# Designing a minibinder against MraZ

The target is MraZ, a transcriptional regulator from Myxococcia. The sequence used here may cover just one domain.

Target sequence: MFHGQVRTSVDHKGRTSVPSNFRSELTDTDERGFAVAQSLDPCLVAYPTARWRDFGQRLAAMAAEHDPAARMARRWYLGGTFALAVDGQGRVLLPPALRAWAGVGKEVVWVGVGDHLEIWDPERFSEVQRTVLTDPAAVAKALAEKGL

Starting binder: MSPVARLLERLNAEIIEAIFRGDELALRFGLRRQIAYLRISDENEDASDEELARLWEAELERQRARYRAAKRR

This is the structural model for those sequences.
Amino acid sequence: MFHGQVRTSVDHKGRTSVPSNFRSELTDTDERGFAVAQSLDPCLVAYPTARWRDFGQRLAAMAAEHDPAARMARRWYLGGTFALAVDGQGRVLLPPALRAWAGVGKEVVWVGVGDHLEIWDPERFSEVQRTVLTDPAAVAKALAEKGL
Amino acid sequence: MSPVARLLERLNAEIIEAIFRGDELALRFGLRRQIAYLRISDENEDASDEELARLWEAELERQRARYRAAKRR
Repeated sequence: MFHGQVRTSVDHKGRTSVPSNFRSELTDTDERGFAVAQSLDPCLVAYPTARWRDFGQRLAAMAAEHDPAARMARRWYLGGTFALAVDGQGRVLLPPALRAWAGVGKEVVWVGVGDHLEIWDPERFSEVQRTVLTDPAAVAKALAEKGL
Repeated sequence: MSPVARLLERLNAEIIEAIFRGDELALRFGLRRQIAYLRISDENEDASDEELARLWEAELERQRARYRAAKRR
């Protein structure tokens, strides 16, 4: 299970380190990677490849021809997913398309959200956090509606 | 689109397909080929896109030979 926040730098080619605490949640193999896609929020989502297979197969099985929202979701996630290897130094290369979507510059924030990670531009993440602080009652109400 | 970008897009499509069909051997070799690009790029910091593409294609051919040998086992 992924949780917590870690900030890492992004080099001029778009490489960034996967935080060691999140790498330790994966298996021991160097050949593991993440499926990384644009999110509906202005960030990226990153799943271990085995976890993404289940999500991707369910998404591909949707009846898209008669459901425009299903076609949109399939195009968005299946068409926009990159498989990114974690190299021997623990880094991934973020493709230009994903950096552009997330607004990534010289740094990212990795956010653990249970069975996957989110990758944020730090300023965008701060803005989301400020929204929660501005209206904590709305967030508390939403959680209470889910039994939390 | 540069020659390296085309190779990376094709490689990504192969890896995504391997994930969908649960082909762990193909997935592993796909990720190794991506890692090989990162290494080649680091070792050849001043290389042009054409030089990187040539070096990487040679590595891809070696990886394909290993993959085919492993598949026959």

The site on the target spans a helical face around Trp52, a strand from Phe82 to Ala85, an acidic patch around Glu31, and the basic residues Lys13 and Arg15. The 73-residue binder meets it with two helices. All structures and binding outcomes here come from computation, not experiment.

Every swap is made in the binder, and each trial is compared with the parent, the best design so far.

## Trial 1

The swap p.Leu38Met changes a second-helix leucine that rests against target Asp87 and Leu93. It is predicted to be a non-event for binding and is not kept. Methionine retains both neighbours and reaches target Arg91 and Val92, while binder Ile16 and Phe20 lose touch with target Trp52. The gains and losses may cancel.

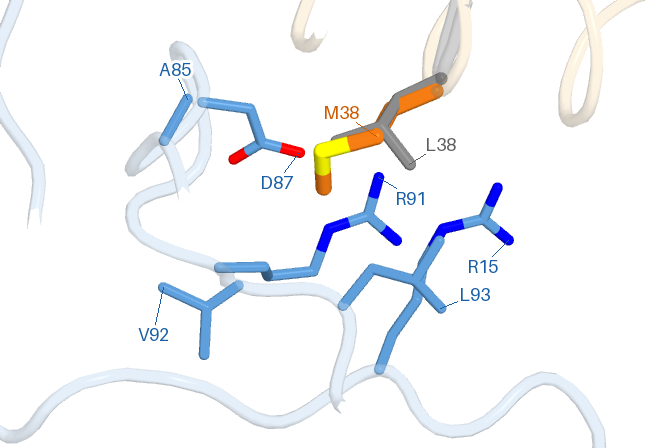
Close-up of p.Leu38Met, with the old side chain gray, the new one orange, and target residues including Asp87, Arg91 and Leu93 blue. Dashes in these pictures mark polar contacts in a single prediction; some don't hold up in repeat predictions, and the text doesn't count them.

## Trial 2

Binder Asp42 forms salt bridges with target Arg15 and Arg91. When p.Asp42Gln is introduced into the parent, predicted binding is weakened, so aspartate stays. The variant cannot be placed reliably on the target. Glutamine is uncharged, which probably costs attraction to this basic patch.

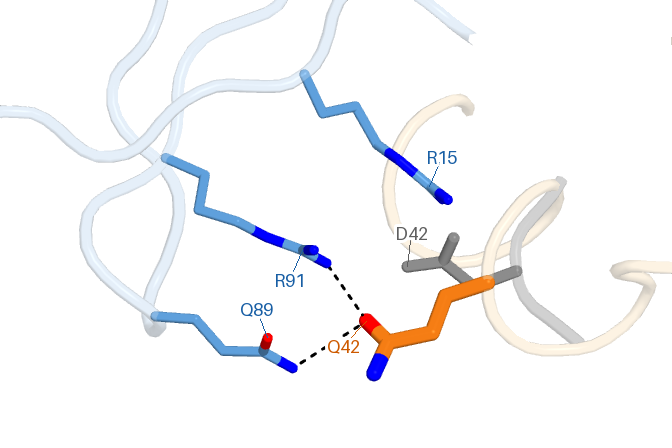
The p.Asp42Gln swap beside target Arg15, Gln89 and Arg91.

## Trial 3

In the second helix, binder Gln34 hydrogen-bonds to the backbone of target Ala83 and Ala85 and lies against Leu84. Once p.Gln34Phe is introduced, the modelled interaction weakens sharply, and the swap is dropped. No dependable pose emerges. A phenyl ring cannot make those hydrogen bonds and may crowd the strand.

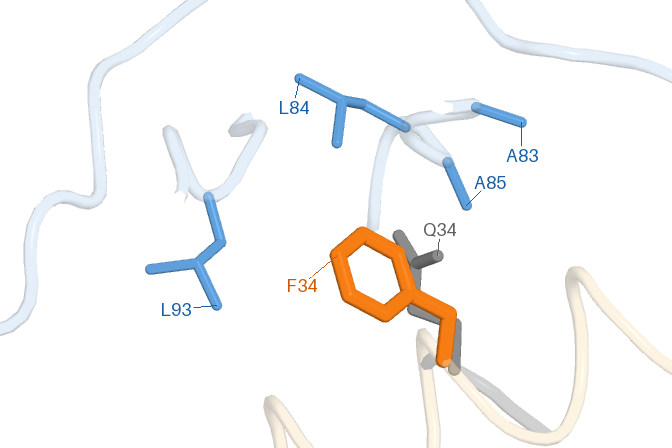
The p.Gln34Phe swap with target Ala83, Leu84, Ala85 and Leu93.

## Trial 4

The swap p.Asn12Ile replaces a first-helix asparagine that hydrogen-bonds to the backbone of target Thr81 and Ala83 and touches Phe82. Its predicted effect on binding is strongly negative, and the parent stands. The bound arrangement becomes uncertain, plausibly because isoleucine has no amide to pair with the strand.

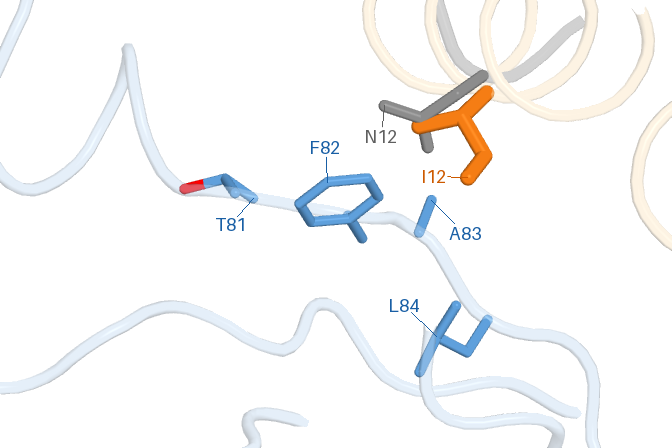
The p.Asn12Ile swap near target Thr81, Phe82 and Ala83.

## Trial 5

This trial pairs p.Leu31Tyr with p.Ile35Val in the second helix. Binder Leu31 touches target Glu31, Arg32 and Ala85, while binder Ile35 touches target Ala85 and Asp87. Modelled with the target, the variant appears to be a much weaker binder and is set aside. Its pose is unresolved. Tyrosine's hydroxyl may be hard to bury, or valine may leave a gap, but the two effects cannot be separated.

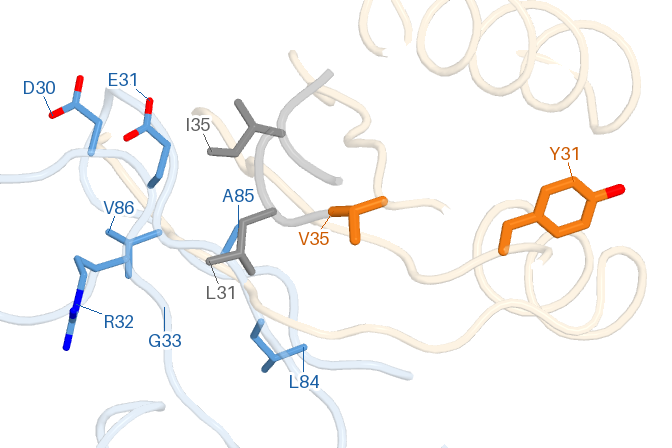
The p.Leu31Tyr and p.Ile35Val swaps laid onto the parent's pose, near target Glu31, Arg32 and Ala85.

## Trial 6

The swap p.Arg32Leu replaces a second-helix arginine that forms a salt bridge with target Glu31. Binding drops, per the model, and arginine is retained. There is no trustworthy pose to inspect, but losing a positive charge beside the acidic patch is a likely cause.

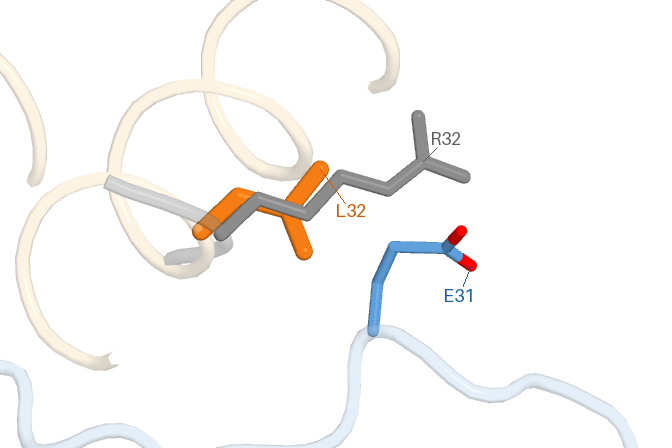
The p.Arg32Leu swap beside target Glu31.

## Trial 7

The swap p.Phe20His alters a first-helix residue that contacts target Trp52, Gly56, Gln57 and Leu78, with a backbone hydrogen bond to Gln57. It is a large predicted loss for binding and is discarded. The model finds no convincing placement. Histidine is probably too polar for this largely hydrophobic contact.

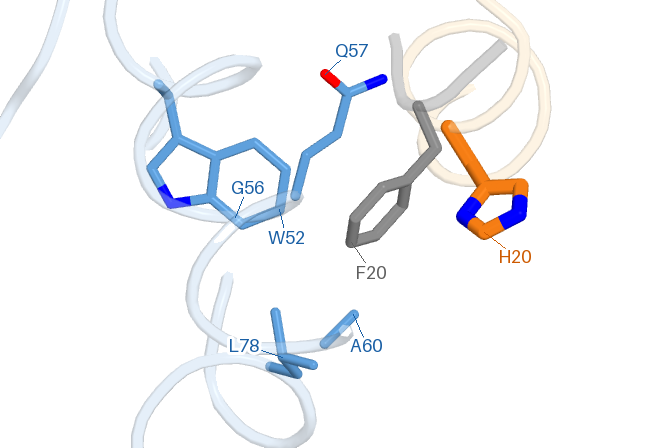
The p.Phe20His swap laid onto the parent's pose, near target Trp52, Gly56, Gln57 and Leu78.

## Trial 8

Binder Leu31 sits against target Glu31, Arg32 and Ala85. When p.Leu31Ile is introduced, predicted binding is greatly weakened, and the parent is unchanged. The complex is too uncertain to read contacts from. Isoleucine matches leucine in size but branches closer to the backbone, suggesting that shape matters here.

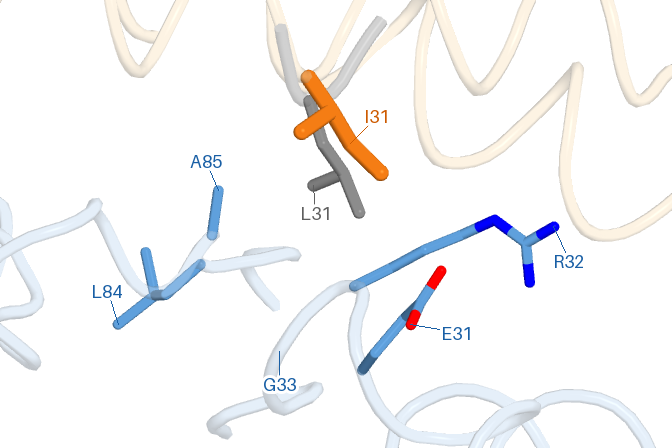
The p.Leu31Ile swap with target Glu31, Arg32, Gly33 and Ala85.

## Trial 9

Binder Gln34 reaches the target backbone at Ala83 and Ala85. Once p.Gln34Ala is introduced, the computed interaction weakens severely, so glutamine stays. No reliable pose results. Since a small side chain fares as poorly as a bulky ring, the missing hydrogen bonds are the likely common cause.

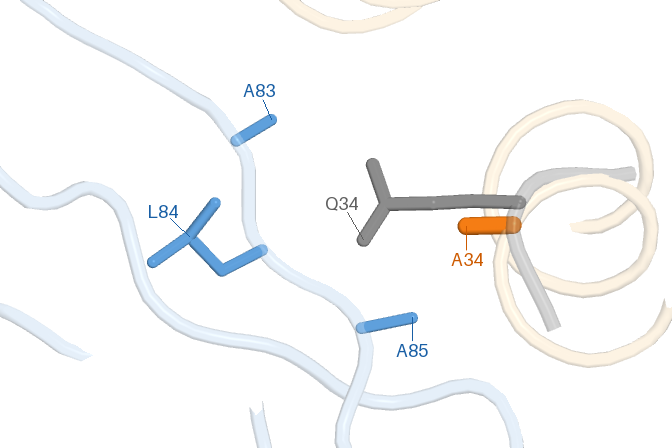
The p.Gln34Ala swap laid onto the parent's pose, beside target Ala83, Leu84 and Ala85.

## Trial 10

The swap p.Asn12His replaces the amide that bonds to the backbone of target Thr81 and Ala83. The effect on modelled binding is heavily negative, and asparagine remains. The binder's placement is doubtful. Histidine can form hydrogen bonds, but, like isoleucine, it presumably cannot reproduce the amide's donor and acceptor geometry.

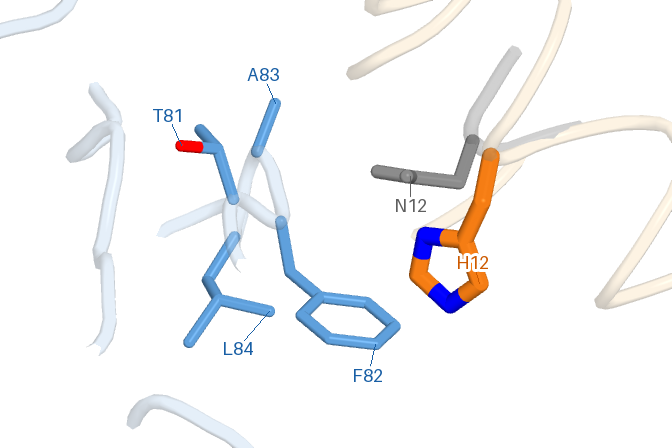
The p.Asn12His swap near target Thr81, Phe82 and Ala83.

## Trial 11

The swap p.Ser41Glu changes a second-helix serine that hydrogen-bonds to target Lys13. It is a predicted gain for binding, and the variant becomes the parent.

Binder Glu41 has no consistent partner, but binder Glu45 now forms a salt bridge with target Lys13. Meanwhile, binder Leu38 leaves target Asp87, and binder Asp42 loses its bridge to target Arg91. Extra negative charge near the basic patch may help, though the contacts alone do not explain the gain.

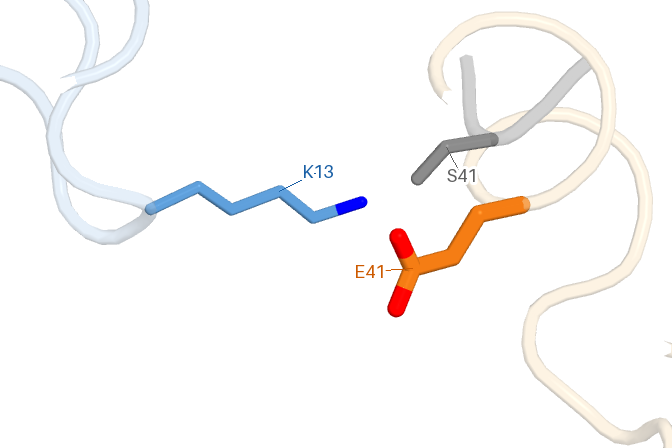
The p.Ser41Glu swap beside target Lys13.

## Trial 12

This trial combines p.Glu24Arg and p.Leu31Phe in the second helix. In the parent, Glu24 has no lasting contact with the target, and Leu31 touches only target Ala85. Binding rises, per the model, and both swaps are carried forward.

Binder Arg24 hydrogen-bonds to the backbone of target Asp28, lies along target Thr29 and forms a salt bridge with target Glu31. Binder Phe31 nestles among target Glu31, Gly33, Thr49, Ala83, Leu84 and Ala85. Target Glu31 also gains a bridge from binder Arg28 and contact with binder Leu27, which leaves target Thr49. Binder Ile19 loses target Trp52. Better charge matching and fuller packing could both contribute, and neither swap can be credited alone.

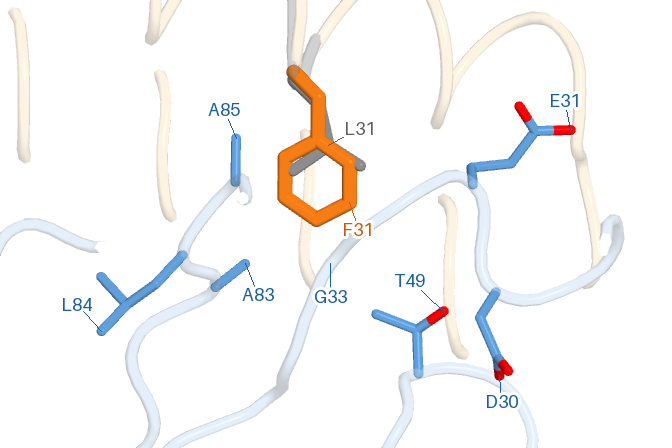
The p.Leu31Phe swap among target Glu31, Gly33, Thr49, Ala83, Leu84 and Ala85.

## Trial 13

Here p.Arg28Thr accompanies p.Phe31Gln. Binder Arg28 pairs with target Glu31, while binder Phe31 fills the space between target Thr49 and the strand. Together the swaps are a major predicted loss for binding, and neither is kept. With no credible pose, the cause could be the lost charge, the lost ring or both.

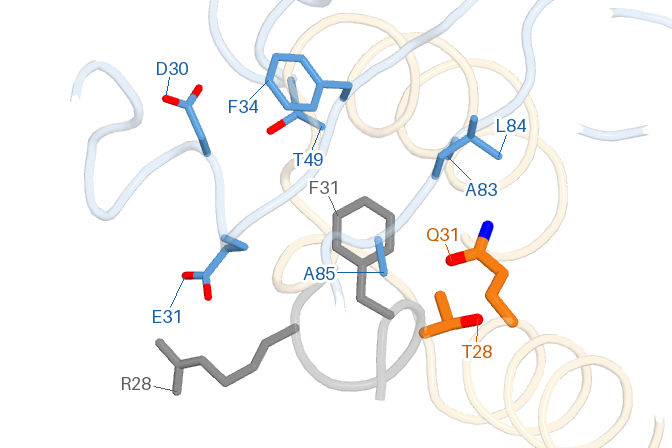
The p.Arg28Thr and p.Phe31Gln swaps laid onto the parent's pose, near target Glu31, Thr49 and Ala85.

## Trial 14

Binder Phe31 contacts target Glu31, Gly33, Thr49 and Ala83 through Ala85. When p.Phe31Ser is introduced, predicted binding is much weakened, so phenylalanine stays.

Serine only grazes target Glu31 and Ala85. Other contacts shift both ways: binder Ile19 regains target Trp52, for example, while binder Asp42 loses a salt bridge to target Lys13. This single swap suggests that the hollow needs a well-fitting hydrophobic side chain.

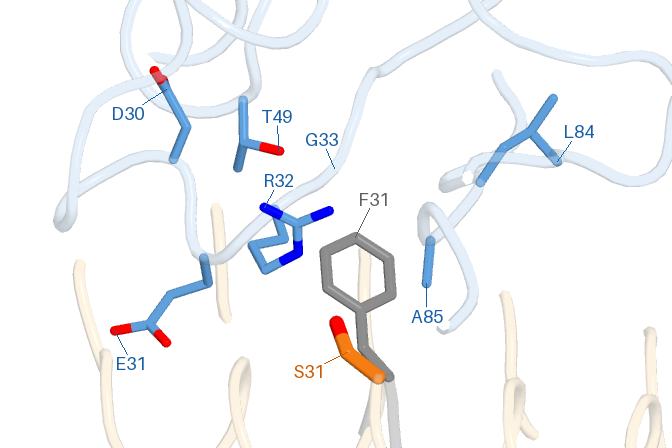
The p.Phe31Ser swap with target Glu31, Gly33, Thr49 and Ala85.

## Trial 15

The swaps p.Ile16Met and p.Phe20Leu both fall in the first helix. Binder Ile16 touches target Thr81 and Ala83, and binder Phe20 touches target Gly56 and Leu78, with a backbone hydrogen bond to target Arg53. Modelled in complex, the variant seems about the same as a binder, and the parent stands.

Methionine adds contact with target Trp52. Leucine keeps target Gly56 and Arg53, adds a backbone hydrogen bond to target Gln57 and gives up target Leu78. These changes may offset one another.

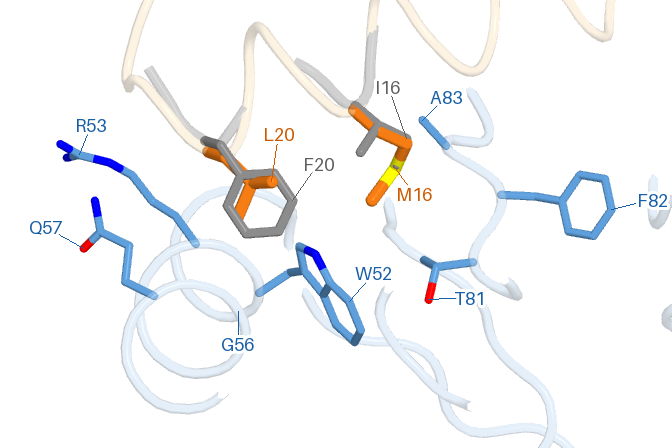
The p.Ile16Met and p.Phe20Leu swaps near target Trp52, Gly56, Gln57, Thr81 and Ala83.

## Trial 16

Now p.Phe20Leu is made alone, replacing the ring that meets target Gly56 and Leu78. Its predicted effect on binding is positive, and the variant becomes the parent.

Leucine settles against target Trp52, Gly56 and Gln57, with a backbone hydrogen bond to Gln57. Binder Ile16 and Ile19 both recover target Trp52, although Ile16 leaves target Ala83. A smaller side chain that remains hydrophobic, unlike histidine, may let the helix seat better. The comparison also suggests that p.Ile16Met masks this benefit in the previous trial.

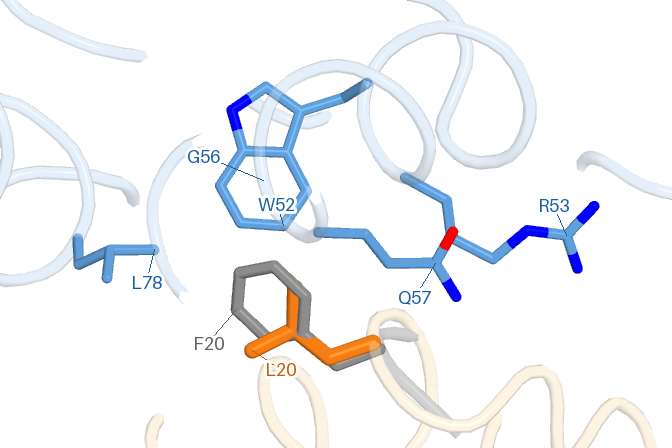
The p.Phe20Leu swap with target Trp52, Arg53, Gly56, Gln57 and Leu78.

## Trial 17

The swap p.Ile35Ala shortens a side chain that rests on target Ala85 and Asp87. The modelled variant appears to bind far more weakly and is not adopted.

Alanine reaches only target Asp87. Binder Arg24 also loses target Asp28 and Thr29, although binder Leu27, Phe31 and Gln34 pick up contacts. Isoleucine's bulk probably helps seat the second helix on the strand.

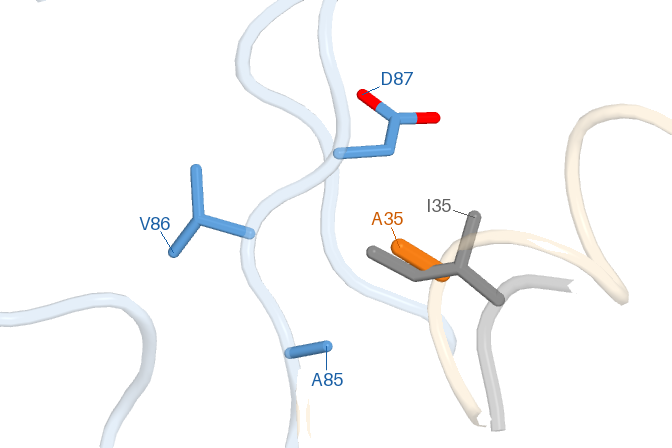
The p.Ile35Ala swap beside target Ala85, Val86 and Asp87.

## The resulting design

The best design comes from trial 16 and carries p.Phe20Leu, p.Glu24Arg, p.Leu31Phe and p.Ser41Glu. It is predicted to bind far better than the starting binder, and its interface is modelled with confidence.

Final binder: MSPVARLLERLNAEIIEAILRGDRLALRFGFRRQIAYLRIEDENEDASDEELARLWEAELERQRARYRAAKRR

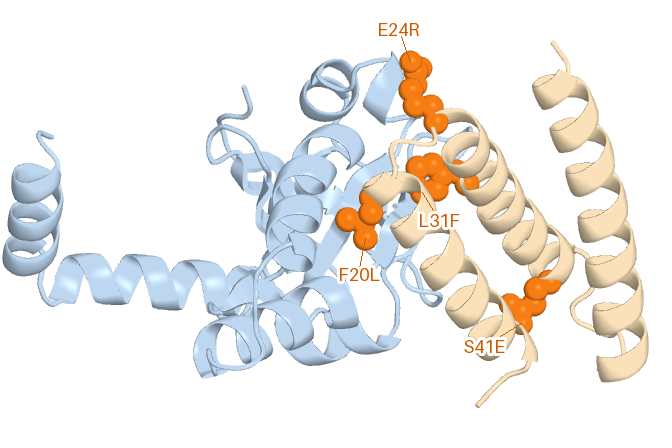
The whole final complex, with the target pale blue, the binder pale orange, and side chains that differ from the start as orange spheres.

## What MraZ wants from a binder

At the centre, the predictions favor binder Asn12 and Gln34, whose amides hydrogen-bond to the target backbone at Thr81, Ala83 and Ala85. Every replacement tried at either position carries a large predicted cost.

Around these they favor closely fitted hydrophobic side chains: binder Ile16, Ile19 and Leu20 against target Trp52, and binder Phe31 and Ile35 over target Ala85. They argue against histidine at binder position 20, isoleucine or serine at 31, and alanine at 35. Tyrosine and glutamine at 31 are also suspect, though each is tested only alongside another swap. Position 38 tolerates methionine.

At the edges, the predictions favor complementary charge, with binder arginines at 24, 28 and 32 near the target's acidic patch, and binder Glu41 and Asp42 near target Lys13 and Arg15. Swaps that remove these charges are best avoided.